# Side-chain replacements in a minibinder for a DUF1993 protein

The target is a DUF1993 domain-containing protein from Sphingomonadales.

Target sequence: MMTLYDAFVPGCLQILESVSRLVAKAKTYCDQHALPHEHLLQAKLAPDMLDFAYQVKSCAVHSIGAIRGVQSGNFSPDQTMPPDSFEGLAARMAETIDALRALEIADVEGLSERQMTFTIGDKLRWNLLGKDFLLSFSQPNFYFHAATAYDILRASGVPLGKRDYLGAVRKLP

Starting binder sequence: GKRPVTEEDKRAIERAFDILKAQVRSGEITLRQILEAVKRVAKKYEDIAGAPAVVQPNTADLIIMLHFGQ

Here is the predicted structure of the unmutated complex.
Amino acid sequence: MMTLYDAFVPGCLQILESVSRLVAKAKTYCDQHALPHEHLLQAKLAPDMLDFAYQVKSCAVHSIGAIRGVQSGNFSPDQTMPPDSFEGLAARMAETIDALRALEIADVEGLSERQMTFTIGDKLRWNLLGKDFLLSFSQPNFYFHAATAYDILRASGVPLGKRDYLGAVRKLP
Amino acid sequence: GKRPVTEEDKRAIERAFDILKAQVRSGEITLRQILEAVKRVAKKYEDIAGAPAVVQPNTADLIIMLHFGQ
């Protein structure tokens, strides 16, 4: 039987490794084309969508941040600014990967039936089980933000393909 | 001592957030500018008792727009 850990954590790690490499490629692209780093850090797919830096930060929010939210019993959208440099984004990805790798299977399985709340001020409150928060809210958001980060760079002319997003698919030996 | 919030204060706060919401919809304002504008409204009314009860729900509406409106 698949554990909650198996359903959530390995996929986050796989894609976070890819996002970390996307950050590095974005920096290299700016440097090679003599572009200010803000050109990609603040790039958007649409005027009312959030920029690349925010999409990368949101991958941390909806992976390790989601786990910590269930552990604490409450999750609310992060209102902080993303790191404002490629170095800061890379550090955030490394920290997120390290924190996820430090989780043991039991740490995540213990969250499965735990009740928690998702809140935005007094306007929105959802009561969820930890498994349902992780798999029906955070996981879709995580992949949305990771894919959006990839798409922003691709639309901006960074030479990328689907393998840069998928990364290390977990193949049999 | 903090002075009590008036109906005129509430309307002014709500008007400021209506302008911010329109700017978010049009994309003419950056995330940094949004967060700074929210801080400015909170600061302007910091010495008014009851102002948080108007500022906080409007801030929540803006956050909903930012996170669910993409």

Nothing here is measured in a lab: every structure and every effect is a computed prediction.

## The contact faces of binder helices 2 and 3

Could L66A, in binder helix 3, weaken the interaction with the target? Yes, it is predicted to weaken it relative to the starting design, our reference. L66 only grazes target L50, yet with alanine the binder cannot be placed reliably. So faint a contact hardly explains the loss; the leucine may support the binder's own fold.

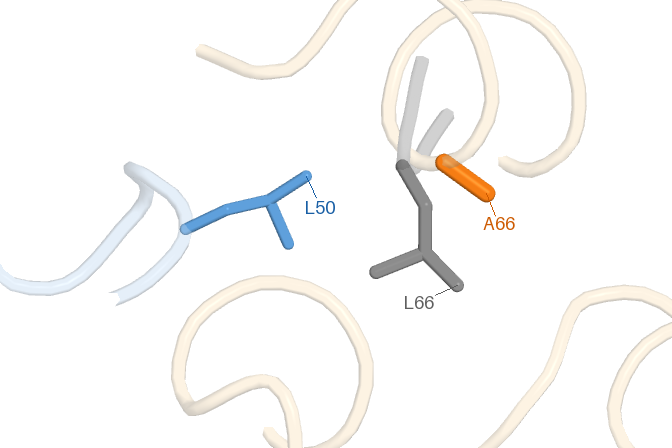
L66A beside target L50, with the old side chain in gray, the new one in orange and target residues in blue. Only one of the repeated predictions is pictured each time, with dashes for its possible hydrogen bonds; the text counts only contacts that most of the models share.

How would L35V, in helix 2, change the interaction? It is expected to weaken it. L35 rests against target M81, while the valine variant has no dependable bound arrangement. Valine branches close to the backbone and suits helices poorly, which may be the cause.

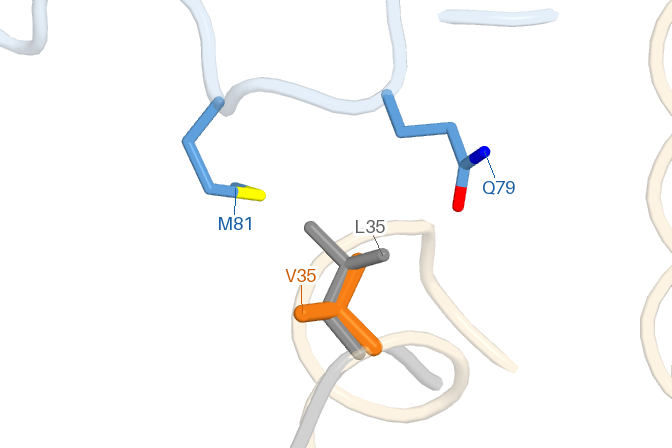
L35V with target Q79 and M81.

Suppose R32N were introduced into the same helix. What would happen to binding? It is predicted to weaken. R32 also lies against target M81, and with asparagine the binder's placement becomes uncertain. The short polar side chain probably cannot stand in for arginine's long hydrocarbon stem beside methionine.

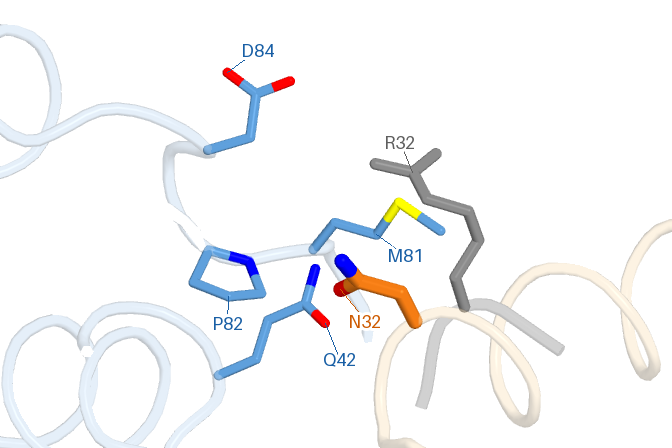
R32N with target Q42, M81, P82 and D84.

What verdict would you give F68Y, in helix 3? Unfavourable; predicted binding goes down. F68 nestles among target F118, I120, W126 and F137, and the tyrosine variant yields no convincing complex. Burying a hydroxyl in such a nonpolar patch is likely to be costly.

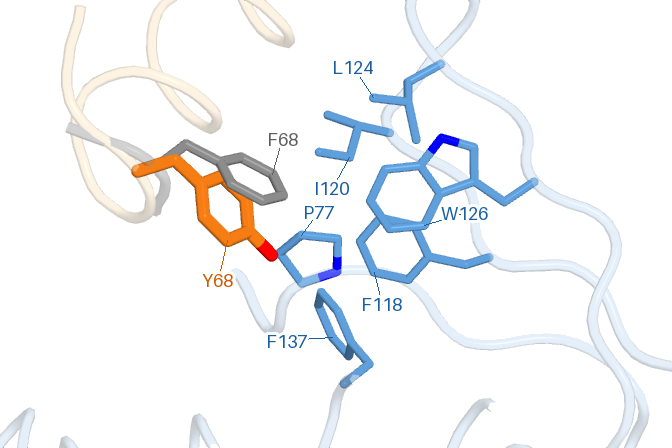
F68Y among target F118, I120, W126 and F137.

## Helix 1 and the binder's tail

Is R25Y, in helix 1, likely to strengthen binding? No, the prediction is weaker binding. R25 makes only glancing contact with target D48, and the variant has no well-defined position on the target. Losing a positive charge near aspartate might matter, but the contacts leave the cause open.

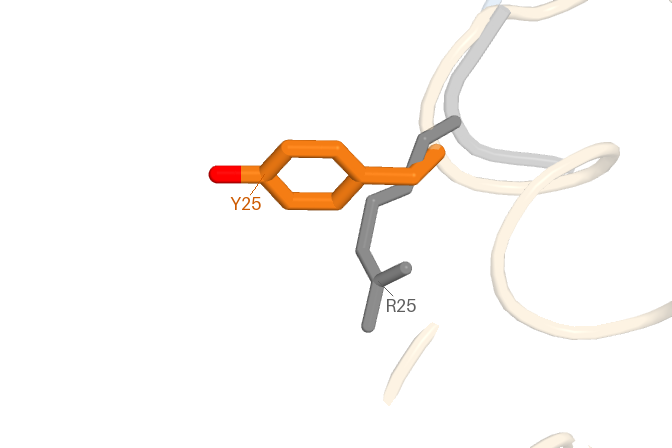
R25Y, with no target residue near enough to draw.

Could Q70Y, at the binder's C-terminus, weaken the interaction? Yes, it is expected to. Q70 sits against target M49 and L50 and hydrogen-bonds to Q55 and the L50 backbone. With tyrosine, no reliable complex emerges, plausibly because a bulky ring cannot reproduce the bonds of the slender amide.

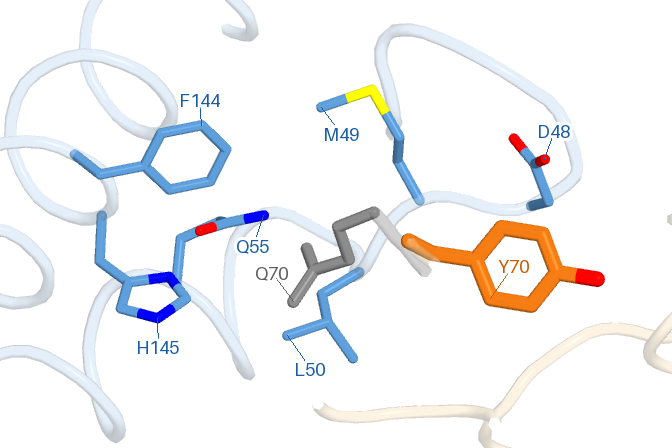
Q70Y with target M49, L50, Q55 and F144.

## Polar and nonpolar contacts along helices 2 and 3

How would D61Q, in helix 3, change the interaction? By prediction, it would weaken it. D61 lies against target K123 and forms a salt bridge with it. Neutral glutamine cannot keep that charge pairing, which may be why the variant's docking is uncertain.

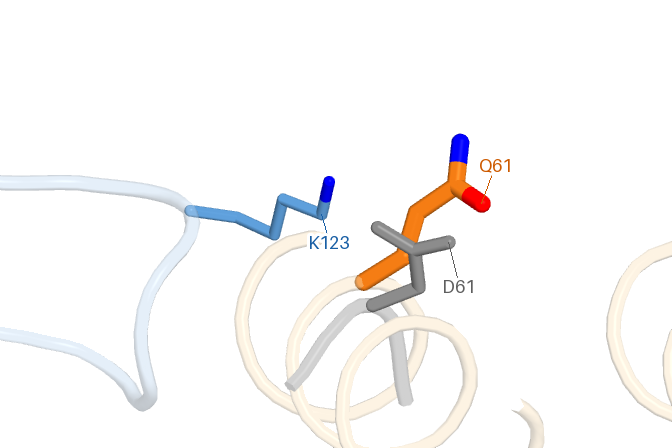
D61Q beside target K123.

Suppose helix 2 carried L35A. What would happen to binding? Little change is predicted, and the reference stays. Alanine gives up leucine's contact with target M81 and makes no consistent contact of its own. That contact thus seems dispensable, suggesting that valine's trouble comes from its branched shape, whereas alanine sits easily in a helix.

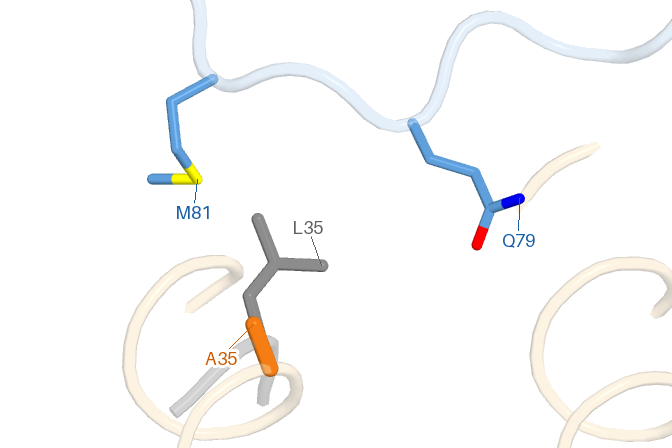
L35A with target Q79 and M81.

What verdict would you give A60Q, in helix 3? Unfavourable; modelled binding falls. A60 tucks against target I120 and K123, and the glutamine variant finds no clear fit. There is probably room here for little more than a methyl group.

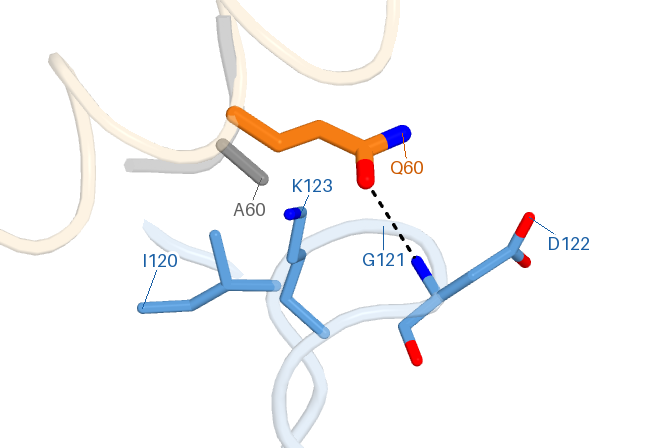
A60Q with target I120, G121, D122 and K123.

Is D61Y likely to strengthen binding? No, it is predicted to weaken it. Tyrosine cannot form aspartate's salt bridge with target K123, and the binder's placement is again doubtful. Both an amide and an aromatic ring fall short here, which points to the negative charge as the useful feature.

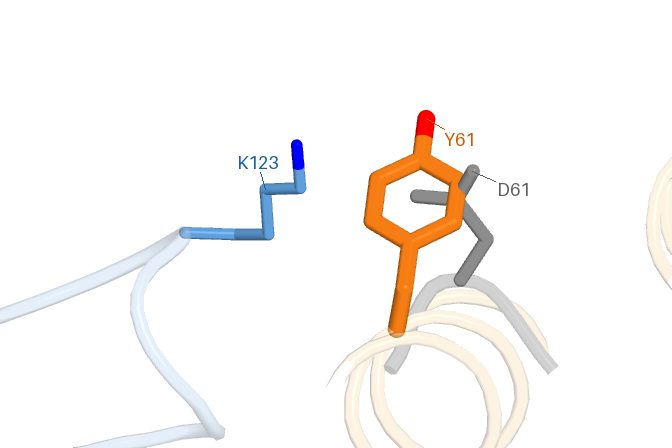
D61Y beside target K123.

Could H67E, further along helix 3, weaken the interaction? Yes, that is the prediction. H67 hydrogen-bonds to target Y54 and presses against Y54 and P77, while the glutamate variant gives no trustworthy arrangement. Exchanging a flat ring for a flexible, charged side chain probably spoils the fit against these two rings.

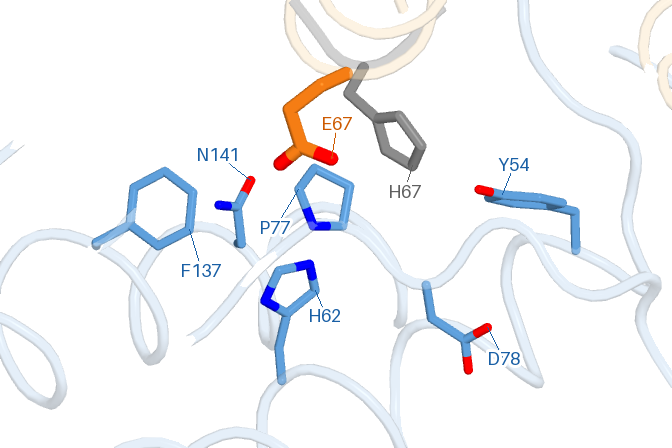
H67E with target Y54, P77, D78 and F137.

How would P57S, at the start of helix 3, change the interaction? It is predicted to strengthen it greatly, and this variant becomes the reference. Proline only brushes target K123, whereas serine hydrogen-bonds to both D122 and K123. Binder I64 also gains contact with target K123. Serine brings a hydroxyl and a backbone NH that proline lacks, which may let the helix settle against this target loop.

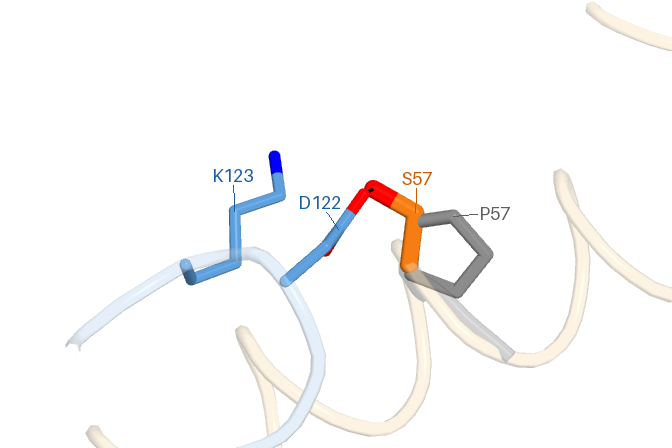
P57S with target D122 and K123.

## Around the turn from helix 1 to helix 2

Suppose S26A, in helix 1, were added to the reference, which now carries P57S. What would happen? Predicted binding stays about the same, and the replacement is not kept. Serine and alanine both merely skim target P47, so the hydroxyl appears to add little.

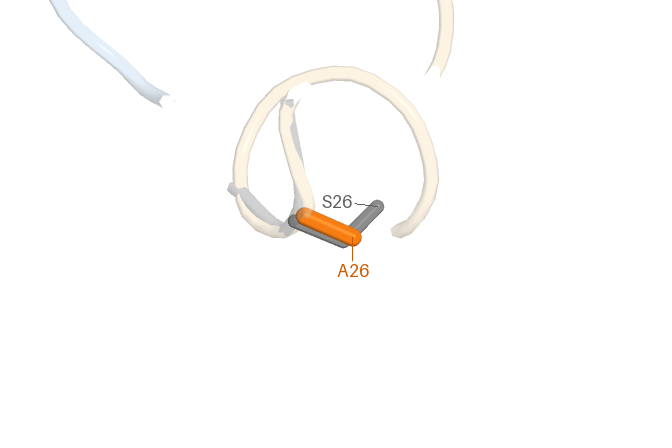
S26A, with no target residue close enough to show.

What verdict would you give L31K, in helix 2? Strongly unfavourable; computed binding drops sharply. Leucine lies against target Y54 and M81. Lysine keeps Y54 and reaches target L50 but loses M81, and binder Q70 loses its hydrogen bond to target Q55. A charge in this largely nonpolar patch seems to disturb neighbouring contacts too.

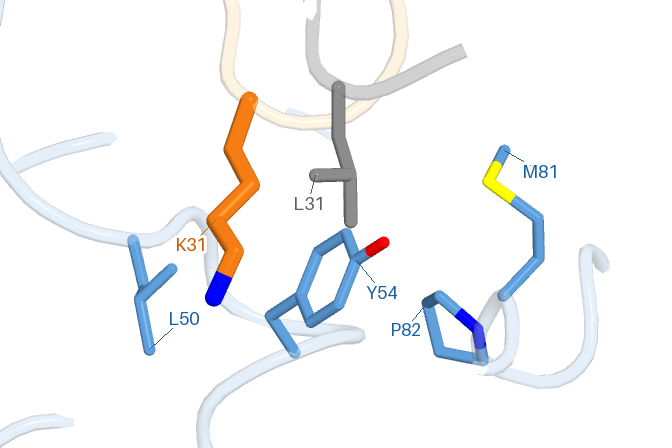
L31K with target L50, Y54, M81 and P82.

## Helix 3 along the target's strands and loops

Is S57K likely to strengthen binding? No, it is expected to weaken it. Lysine leans on target K123 but loses serine's hydrogen bonds to D122 and K123, and binder I64 no longer contacts K123. As with proline, the lack of those bonds is a likely cause, and two neighbouring lysines may also repel.

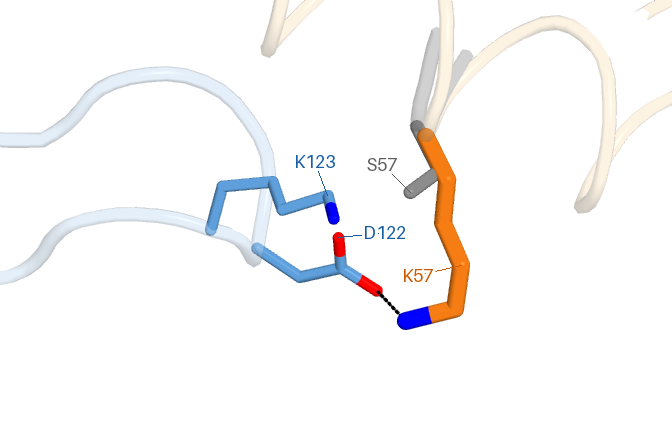
S57K with target D122 and K123.

Could F68Y weaken the interaction with S57 in place? Yes, it is predicted to weaken this reference as well. Here the tyrosine can be placed: it keeps target I120 and F137 but loses F118 and W126. This supports the idea that the hydroxyl prevents the ring from seating fully in the nonpolar patch.

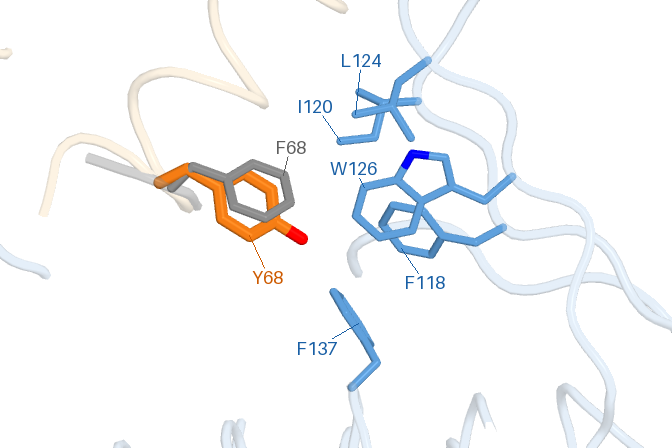
F68Y with target F118, I120, L124, W126 and F137.

How would I63L, in the middle of helix 3, change the interaction? It is expected to leave it much the same, so I63 stays. Leucine retains isoleucine's contacts with target Q79 and I120 while losing P77. The site appears to accept either shape of hydrophobic side chain.

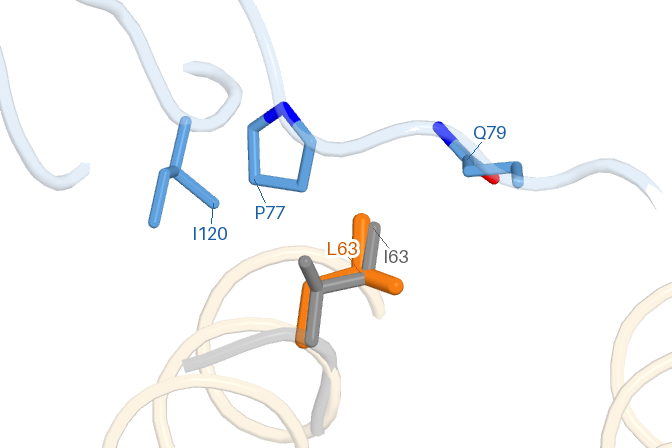
I63L with target P77, Q79 and I120.

## Helix 1 beside the target's D48 loop

Suppose V24W were introduced into helix 1. What would happen to binding? It is predicted to improve, and the variant becomes the reference. Valine scarcely reaches target P47 and D48. Tryptophan spreads over target D48, M49 and L50 and hydrogen-bonds to the D48 backbone. Its large ring probably spans a gap that valine leaves open, while offering an NH suited to a backbone carbonyl.

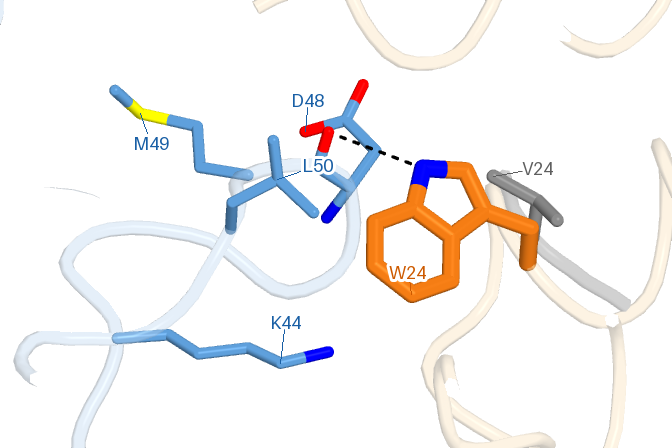
V24W with target K44, D48, M49 and L50.

## The whole interface

The best design of the series carries V24W and P57S, and is predicted to bind far better than the starting design.

Final binder sequence: GKRPVTEEDKRAIERAFDILKAQWRSGEITLRQILEAVKRVAKKYEDIAGAPAVVQSNTADLIIMLHFGQ

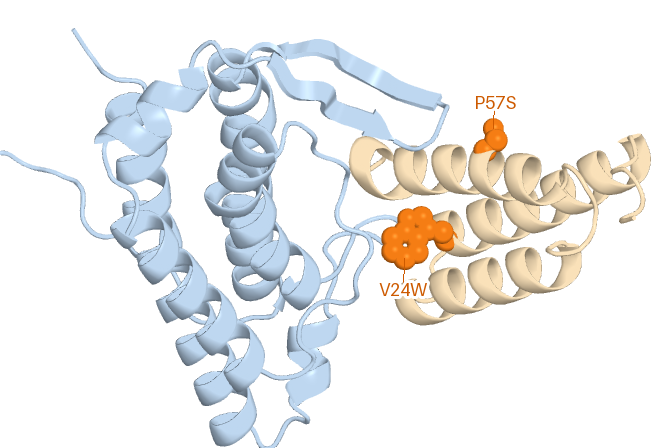
The final complex, with the target in pale blue, the binder in pale orange and the side chains from V24W and P57S as orange spheres.

The predictions favour a binder whose helix 3 carries much of the interface. Facing target I120 to K123, they prefer a small hydrogen-bonding serine at binder position 57, a compact alanine at 60 and a negative charge at 61. Further along, position 63 accepts isoleucine or leucine, histidine at 67 suits target Y54 and P77, and phenylalanine at 68 suits the target's nonpolar patch of F118, I120, W126 and F137.

Elsewhere on the binder, they favour tryptophan at 24 and glutamine at 70, each combining close packing with a hydrogen bond to the backbone of the target's D48 to L50 loop. Hydrophobic leucine at 31 and long arginine at 32 suit target M81, while binder positions 26 and 35 tolerate alanine.

The predictions argue most clearly against lysine at 31 and proline at 57. They also disfavour lysine at 57, a longer side chain at 60, loss of the charge at 61, glutamate at 67, asparagine at 32, valine at 35 and tyrosine at 68 or 70. Even R25 and L66, which hardly meet the target, fare better than the tyrosine and alanine that replace them, so a light contact is no guarantee that a binder position is free to change.